A protein surface that mixes hydrocarbon with charge poses a problem of chemical matching: a binder must cover the oily patches without stranding nearby polar groups, which give up their water as the interface closes. The site on the Toprim domain of recombination protein RecR from Levilactobacillus brevis is such a surface, with helices bearing aliphatic, aromatic and charged side chains beside loops that expose backbone. The binder here is an antibody Fv. All structures and changes in binding are computed from predicted interfaces, and none is measured.

The target sequence: THVLVVEQPKDIMVMEKMKEYHGLYHVLHGVMSPIEGKGPEDLNIASLINRLQQNPNIKEVIIATNATPEGEATAMYLSRLIKPAGIKVTRLAHGLS

The starting antibody: VH: EVQLLESGGGLVQPGGSLRLSCAASGFSFDILGMSWVRQAPGKGLEWVSAIILRGGNTYYADSVKGRFTISRDNSKNTLYLQMNSLRAEDTAVYYCAKRYLTRTYWGQGTLVTVSS VL: DIQMTQSPSSLSASVGDRVTITCRASQSISYGFNWYQQKPGKAPKLLIYAASRLHSGVPSRFSGSGSGTDFTLTISSLQPEDFATYYCQQDDEYLPLTFGQGTKVEIK

Co-folded model of the target and the binder:
């Protein structure tokens, strides 16, 4: 089972219209931004960790944050956080636009 | 509230063995993992070992590889450190620690003394 | 591994002094940078997390600043209970966690 991580709820609709993904979604409600003072505690990352803990059938996390400096930094943080737990972490090649 | 309580420390002769326990409460174990960190008398803090829940992946400092084994029992919310072939330089207060995003929670520590 | 170098190793100060402790990391740190206070016989106590965020219950005279590789802990007006050893710590790279060697703040 897969979880696709997006920045905003509206990104789910974009992904659903493409009809290429049929798994679960997790919405961060933002990205990490030093300028805006947003760190991991300000995003829905703790809930993602809890979800992964409670659902061992989730074998892969696909990170679909936008291809912006903030989106890439968030993807890198999530990959470093989750990969050591033996969960496959994949970055969507183009992100969502 | 996250609480961590270490136990199992004591006096042991070189070459001996001890098993440390860390009882955890206020959270379920998660994929972020847990660590043992030690502090020799009058010295700084030294990371010893970590275990990441999902894959059972274990990691060790070079100074303890092959001698120490980290493990956990999720049903008891307890972290363990099996210490074998103990040496005088292993004398320290041993803390268990829990990573949570950008910060780490610590127990009160348990003293291990390795001496003839 | 990310190496953490604190400066100074020790300092003597009087109540009311402004104290500054620095920590340099061998690699850039984004969010996993913390400051701890430790008194003899006690576990380390979190003061500052995410470089600049004050932990609950910590007096406002403590502040953290810095980014990248250079970080600073400041005590604006030293109090008697602040005589302790202070450690920087990173967990941006969790395996291994690494610590500065400590800075002992002593009464003058």
């Amino acid at each position: 089972t897969h979880v696709l991580v997006v920045e905003q709820p509206k990104d789910i609709m974009v992904m659903e219209k493409m009809k290429e993904y049929h798994g679960l979604y997790h919405v961060l409600h933002g990205v990490m931004s030093p300028i805006e003072g947003k760190g991991p505690e300000d995003l829905n990352i703790a809930s993602l960790i809890n979800r992964l803990q409670q659902n061992p059938n989730i074998k892969e996390v696909i990170i679909a944050t936008n291809a912006t400096p903030e989106g890439e930094a968030t993807a890198m943080y999530l990959s470093r956080l989750i990969k050591p737990a033996g969960i496959k972490v994949t970055r969507l090649a183009h992100g969502l636009s | 509230e996250v609480q961590l309580l270490e136990s199992g420390g004591g006096l042991v002769q070189p070459g001996g063995s001890l098993r440390l326990s860390c009882a955890a409460s206020g959270f379920s174990f998660d994929i972020l993992g847990m660590s043992w960190v030690r502090q020799a008398p009058g010295k700084g803090l030294e990371w010893v070992s970590a275990i990441i829940l999902r894959g059972g992946n274990t990691y060790y400092a070079d100074s303890v590889k092959g001698r120490f084994t980290i493990s956990r029992d999720n049903s008891k919310n307890t972290l363990y450190l099996q210490m074998n072939s103990l040496r005088a330089e292993d004398t320290a207060v041993y803390y268990c620690a829990k990573r949570y995003l950008t910060r780490t929670y610590w127990g009160q520590g348990t003293l291990v003394t390795v001496s003839s | 591994d990310i190496q953490m170098t604190q400066s100074p190793s020790s300092l003597s100060a009087s109540v009311g002094d402004r104290v500054t402790i620095t920590c340099r990391a061998s690699q850039s740190i984004s969010y996993g940078f913390n400051w701890y206070q430790q008194k003899p016989g006690k576990a380390p106590k979190l003061l500052i997390y995410a470089a600049s965020r004050l932990h609950s219950g910590v007096p406002s005279r403590f502040s953290g600043s810095g980014s990248g590789t250079d970080f600073t802990l400041t005590i604006s007006s030293l109090q008697p209970e602040d005589f302790a050893t202070y450690y920087c710590q990173q967990d941006d790279e969790y395996l291994p966690l690494t610590f500065g060697q400590g800075t002992k703040v002593e009464i003058k």

Residues are numbered sequentially along each chain, not by an antibody convention. Each variant is compared with the parent sequence, meaning the best design up to that point.

The first variant makes the edit light-chain Y31->E. This CDR-L1 tyrosine lies against target M32, G39 and P40 and hydrogen-bonds to the backbone of K38. Predicted affinity is much lower. The variant has no reliable pose, so its contacts are unknown, but a short, charged side chain is probably a poor cover for methionine and proline.

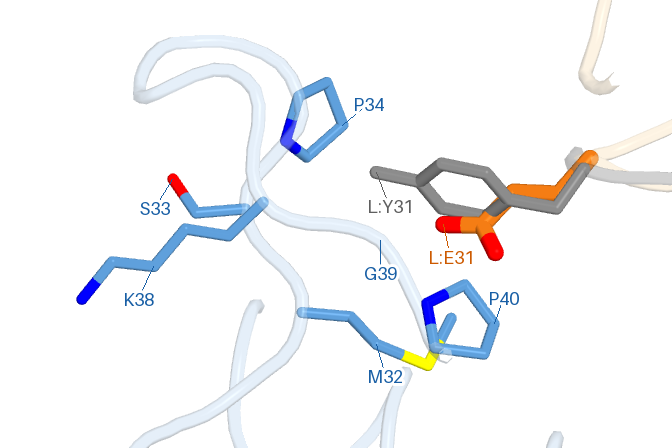
Light-chain Y31->E overlaid on the parent pose near target M32, K38, G39 and P40, with the old side chain gray, the new one orange and target residues blue. Throughout, dashed lines are the polar contacts of just the one model drawn; the discussion ignores those that don't recur across predictions.

Light-chain Y31->K puts the opposite charge in place of the same ring over target M32, G39 and P40. Again predicted affinity falls steeply, and the pose is uncertain. Since both signs of charge fare badly, the likelier cause is the loss of a broad, flat packing surface.

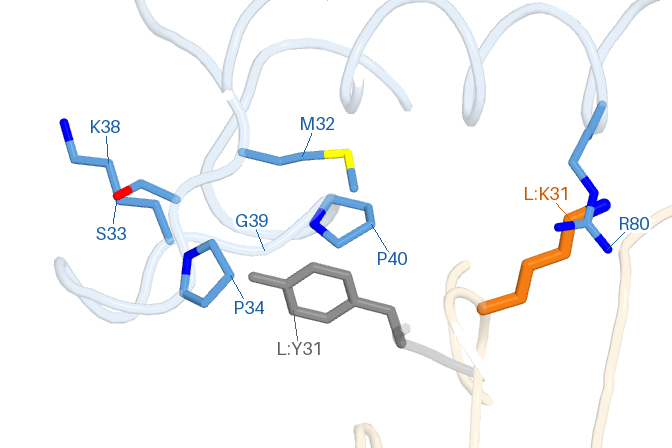
Light-chain Y31->K overlaid on the parent pose near target M32, K38, P40 and R80.

Heavy-chain L32->F changes a CDR-H1 leucine that rests on target I49 and L81. The variant has far lower predicted affinity, with no dependable placement on the target. Phenylalanine is hydrophobic too, so the difficulty may be fitting a larger, rigid ring against these aliphatic side chains.

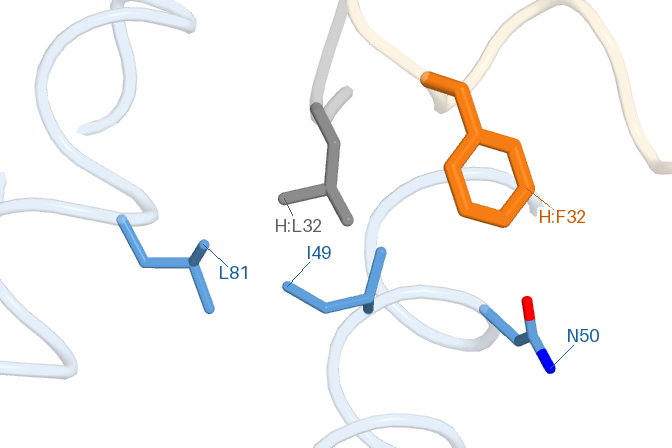
Heavy-chain L32->F overlaid on the parent pose beside target I49, N50 and L81.

Heavy-chain L32->I replaces that leucine, the partner of target I49 and L81, with its isomer. Predicted affinity is lower, though the drop is smaller than with phenylalanine. The pose is again unsure. Isoleucine has the same volume but branches closer to the backbone, which suggests that shape matters here as well as size.

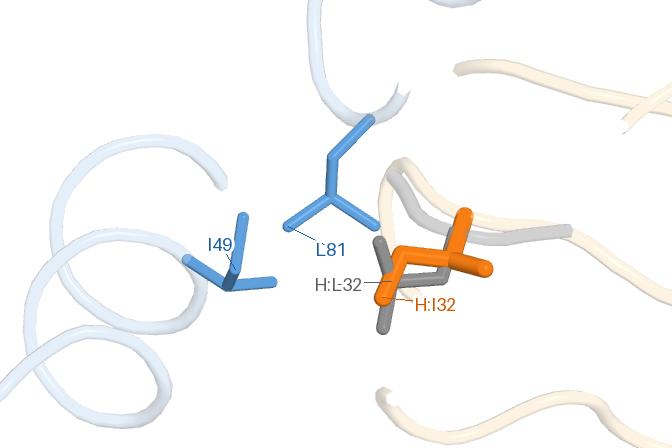
Heavy-chain L32->I with target I49 and L81.

The next variant combines heavy-chain R99->M and T102->R in CDR-H3. The arginine only grazes target L81, while the threonine sits against P40 and E41 and hydrogen-bonds to E41. Predicted affinity is much lower, and no trustworthy pose emerges. An arginine near a glutamate looks attractive, but it may be too long for a spot that threonine fills. The methionine could equally be responsible.

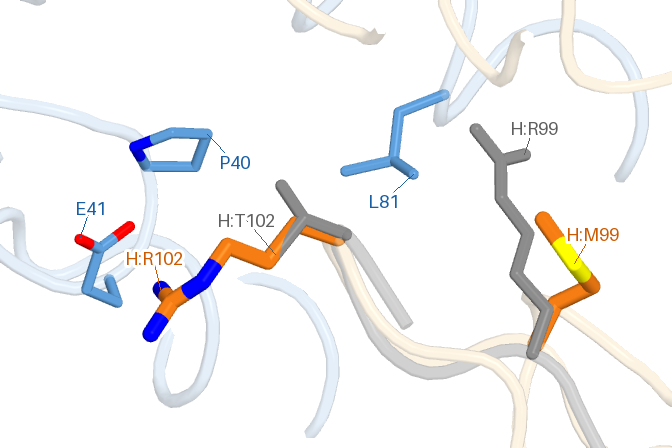
Heavy-chain T102->R and R99->M with target P40, E41 and L81.

Heavy-chain I31->Y and L101->F introduce aromatic rings together. The isoleucine nestles among target I49, L52, Q53 and A85, with a backbone hydrogen bond to Q53, and the leucine contacts E41. A large fall in predicted affinity follows, leaving the pose in doubt. Crowding at the well-surrounded isoleucine position is plausible, although neither edit is tested alone.

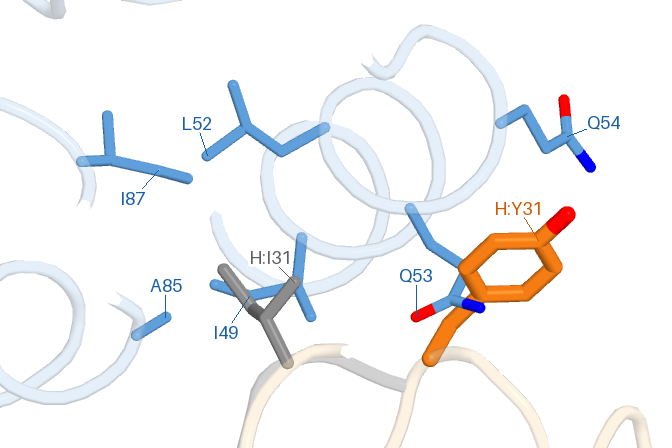
Heavy-chain I31->Y overlaid on the parent pose among target I49, L52, Q53 and A85.

Heavy-chain L32->V is paired with light-chain R53->T. The leucine covers target I49 and L81, and the CDR-L2 arginine forms salt bridges with E41 and D42 and a hydrogen bond to the G37 backbone. Predicted affinity is far lower, without a credible pose. Valine has less reach than leucine and threonine cannot form a salt bridge, so either edit could weaken the interface.

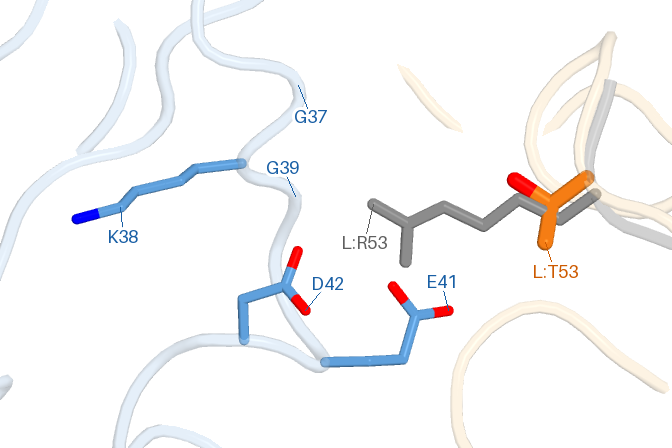
Light-chain R53->T overlaid on the parent pose near target G37, E41 and D42.

Light-chain Y31->F and R53->K alter the tyrosine lying on target M32, G39 and P40 and the arginine paired with E41 and D42. Predicted affinity is essentially unchanged. Phenylalanine keeps the tyrosine's packing and adds target P34, while losing the hydrogen bond to K38. Lysine retains a salt bridge to D42 but not the links to E41 and G37. The ring and the positive charge thus appear to matter more than the exact hydrogen bonds. With no gain, the parent sequence stays as it is.

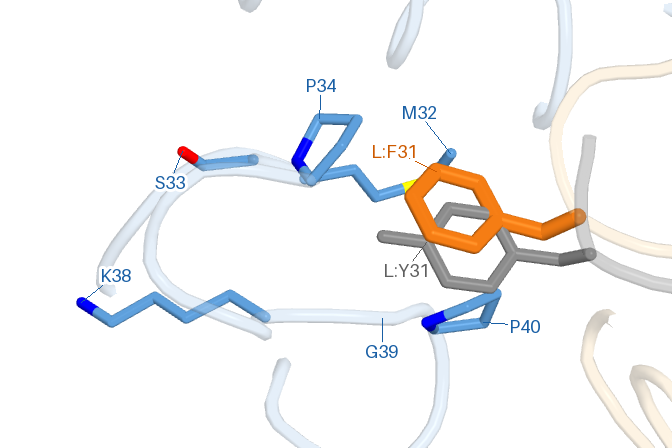
Light-chain Y31->F with target M32, P34, K38, G39 and P40.

Another variant carries heavy-chain T102->Q and light-chain L95->F. The threonine contacts target P40 and hydrogen-bonds to E41, whereas the CDR-L3 leucine just brushes P84. This pair gives lower predicted affinity and an unreliable pose. Both replacements are larger and may fit less well, but their effects cannot be separated.

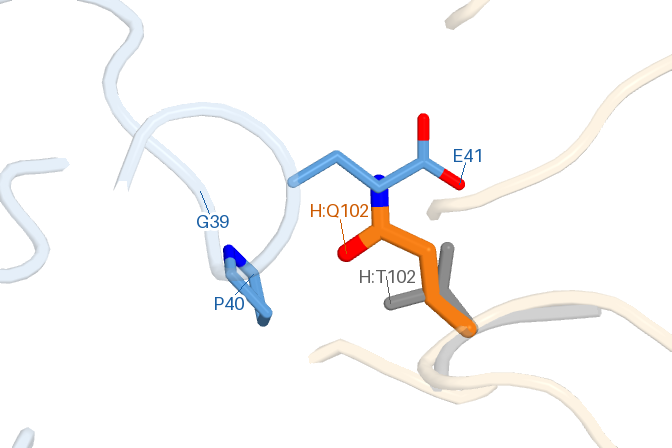
Heavy-chain T102->Q with target G39, P40 and E41.

Light-chain S28->L changes a CDR-L1 serine that has no consistent contact with the target. Predicted affinity is higher, and this variant becomes the parent sequence. The new leucine hydrogen-bonds through its backbone to target R80, as light-chain Q27 also gains a hydrogen bond to R80 and light-chain L95 settles onto P84. Heavy-chain L101 trades its contact with target E41 for a backbone hydrogen bond to Y77, and heavy-chain T102 loses its hydrogen bond to E41. A backbone bond does not require leucine, so the benefit may come indirectly, from a shift in how the loops sit.

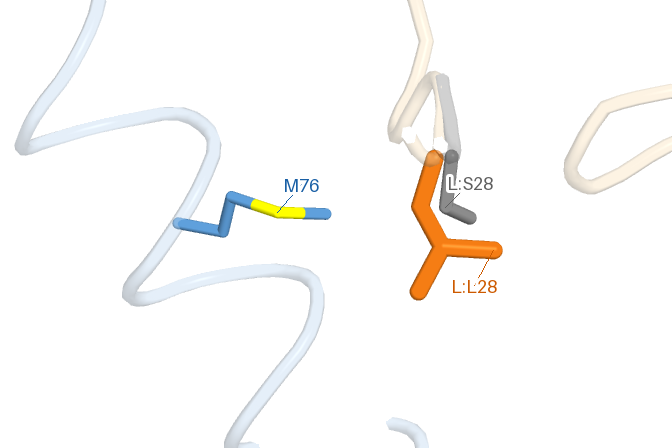
Light-chain S28->L near target M76, with the earlier binder overlaid on the new pose.

Heavy-chain N57->P and R99->Q come next. The CDR-H2 asparagine hydrogen-bonds to the backbone of target P84 in the starting pose and is still its partner here, while the arginine now lies against L81. Predicted affinity drops sharply and the pose cannot be trusted. Proline has no hydrogen-bond donor and constrains the loop, and glutamine is shorter than arginine and uncharged, so either could contribute.

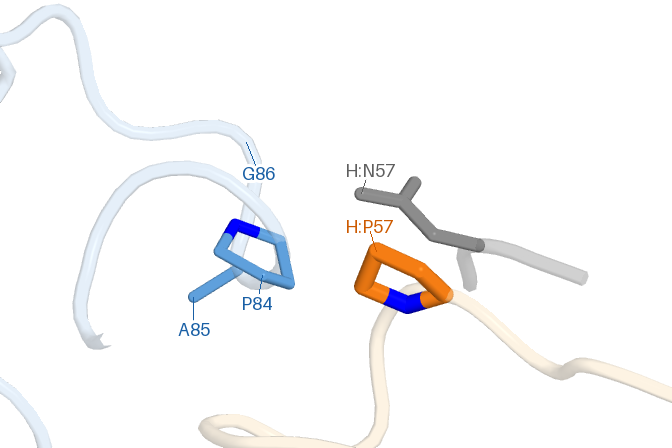
Heavy-chain N57->P with target P84, A85 and G86.

Heavy-chain L32->F is tried again in the new parent sequence, where the leucine still contacts target I49 and L81. Once more predicted affinity is much lower, with no reliable pose. The same result in both backgrounds supports the idea that this spot suits the shape of leucine.

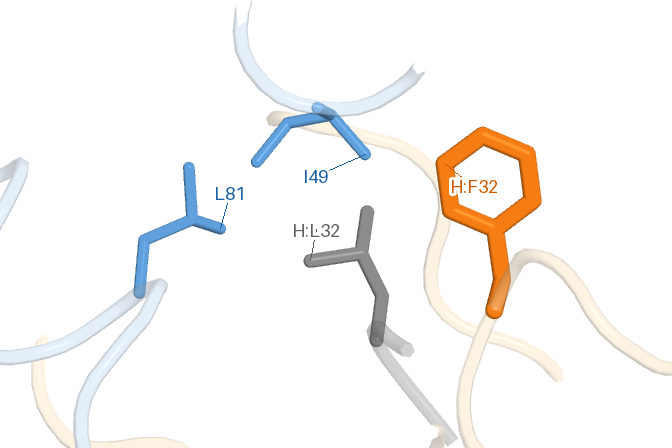
Heavy-chain L32->F overlaid on the parent pose beside target I49 and L81.

Heavy-chain D30->N accompanies light-chain R53->W. The aspartate makes only glancing contact with target Q53, while the arginine engages E41, D42 and the G37 backbone. The variant is far lower in predicted affinity, and its placement is uncertain. Losing the positive charge beside the target's acids would fit the earlier threonine and lysine variants, though each of these also carries a second edit.

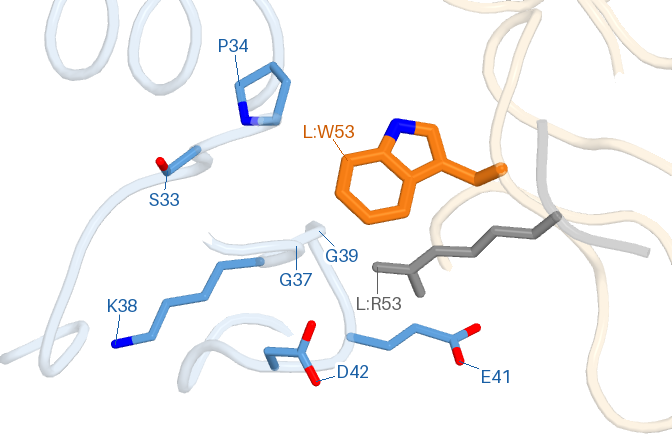
Light-chain R53->W with target G37, K38, E41 and D42.

Heavy-chain R99->E is combined with light-chain L28->S. The arginine rests on target L81, and the leucine, which reverts to its starting identity, has the backbone hydrogen bond to R80. Predicted affinity is much lower, again without a dependable pose. The reversion presumably gives back the earlier gain, and a carboxylate next to target L81 may add a cost. Every variant that replaces heavy-chain R99 has fared badly, but none isolates it.

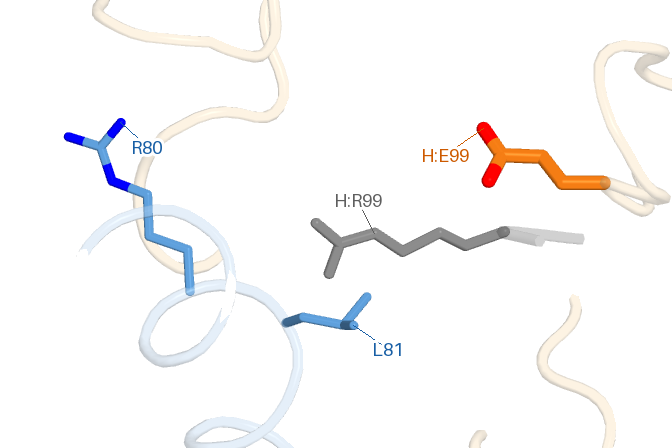
Heavy-chain R99->E overlaid on the parent pose near target R80 and L81.

Light-chain S30->L edits a CDR-L1 serine that touches target Y77. Predicted affinity is higher, and the edit joins S28->L in the parent sequence. Leucine reaches across target A73, M76 and Y77, probably burying a nonpolar stretch of helix that serine is too small to cover. Elsewhere, heavy-chain R54 gains contact with target I87 and hydrogen bonds to the backbones of L52 and I58. In exchange, heavy-chain I31 leaves target I49, heavy-chain L101 loses its bond to Y77, and light-chain Y31 leaves M32.

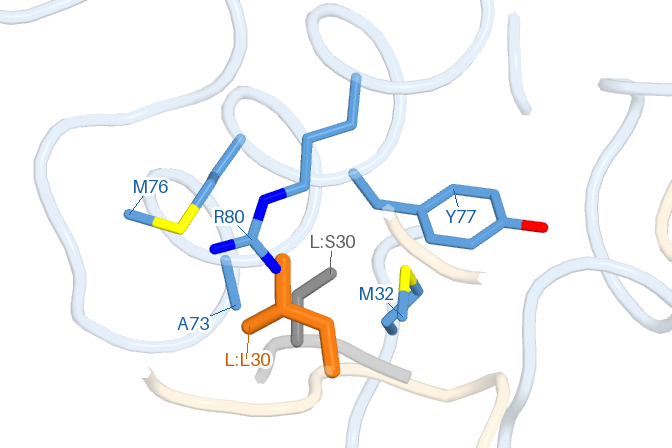
Light-chain S30->L with target A73, M76, Y77 and R80.

Heavy-chain L53->G and light-chain L95->P are made together. The CDR-H2 leucine has no regular target contact, and the CDR-L3 leucine lies on target P84. Predicted affinity rises, so both edits are carried forward. Proline keeps the contact with P84, and glycine comes lightly against A85. Heavy-chain I31 regains target I49, heavy-chain N57 regains its bond to the P84 backbone, and heavy-chain R54 moves its hydrogen bonding from the L52 and I58 backbones to that of Q53. Heavy-chain F29 loses its backbone bond to Q53. Glycine may let one loop settle while proline stiffens the other, but the gain belongs to the pair.

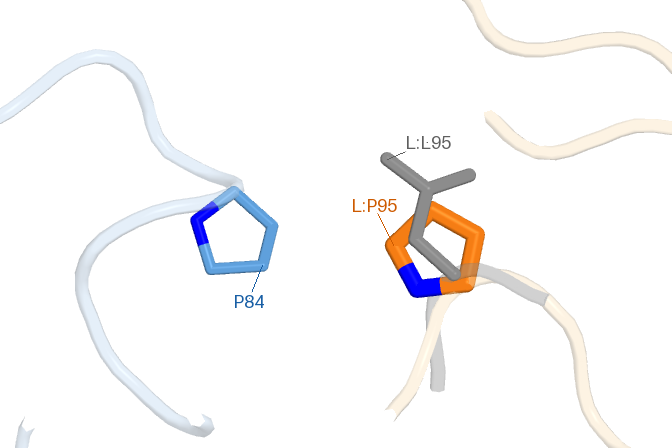
Light-chain L95->P with target P84.

Light-chain Y31->L replaces a tyrosine that now lies against target G39, P40, E41 and Y77 and hydrogen-bonds to E41. Predicted affinity is lower, and the parent sequence is retained. Leucine keeps only the contact with P40. Nearby, heavy-chain L101 loses target P40 and Y77, and heavy-chain T102 shifts from E41 to P40. Taken with the glutamate, lysine and phenylalanine variants, this suggests that the position needs the breadth of an aromatic ring, and that hydrophobicity alone is insufficient.

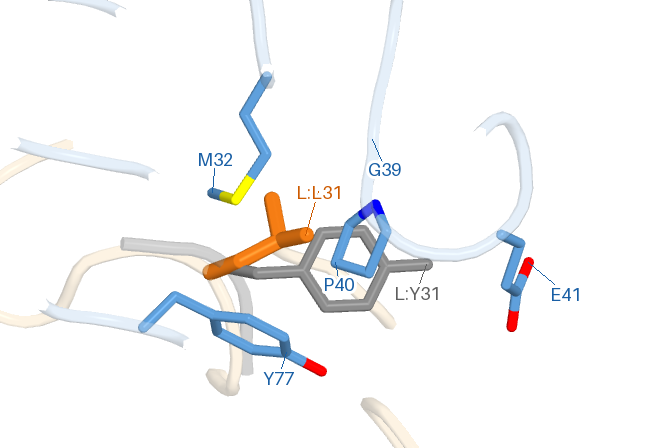
Light-chain Y31->L with target G39, P40, E41 and Y77.

The best design overall therefore carries light-chain S28->L, S30->L and L95->P with heavy-chain L53->G. Its predicted affinity is much higher than that of the starting antibody, and its interface is modelled with confidence.

Its sequence: VH: EVQLLESGGGLVQPGGSLRLSCAASGFSFDILGMSWVRQAPGKGLEWVSAIIGRGGNTYYADSVKGRFTISRDNSKNTLYLQMNSLRAEDTAVYYCAKRYLTRTYWGQGTLVTVSS VL: DIQMTQSPSSLSASVGDRVTITCRASQLILYGFNWYQQKPGKAPKLLIYAASRLHSGVPSRFSGSGSGTDFTLTISSLQPEDFATYYCQQDDEYPPLTFGQGTKVEIK

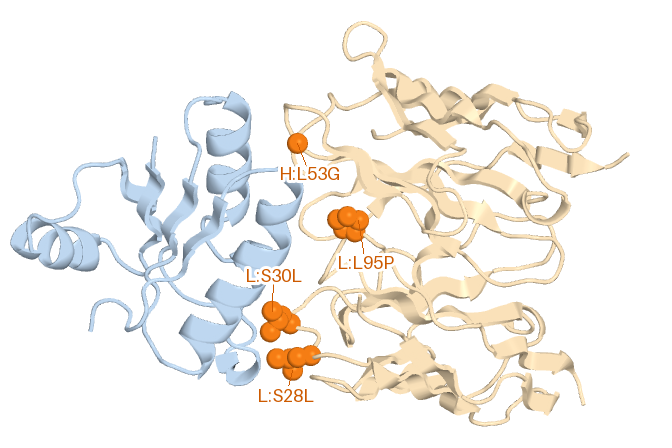
The whole final complex, with the target pale blue, the binder pale orange and the side chains that differ from the start as orange spheres.

For this target, the predictions favor closely fitting aliphatic side chains on the helices. Heavy-chain I31 and L32 cover the patch formed by target I49, L52, L81 and A85, heavy-chain L101 lies among P40, I45, A46, Y77 and L81, and light-chain L30 covers A73, M76 and Y77. Target P84 takes packing from heavy-chain I52 and light-chain P95, the latter favored together with heavy-chain G53.

Around this core, the predictions favor an aromatic ring at light-chain position 31 over target G39 and P40, and apparently a positive charge at light-chain position 53 near E41 and D42. In the best model, target R80 meets the backbone of light-chain L28 and the carboxylate of light-chain D92, while heavy-chain R54 donates a hydrogen bond to the backbone of target Q53, and heavy-chain N57 and Y59 to that of P84.

The clearest things to avoid are a charged or aliphatic replacement for light-chain Y31 and a bulkier or differently branched residue at heavy-chain L32. On the weaker evidence of paired edits, the predictions also favor keeping heavy-chain I31, N57, R99 and T102 as they are.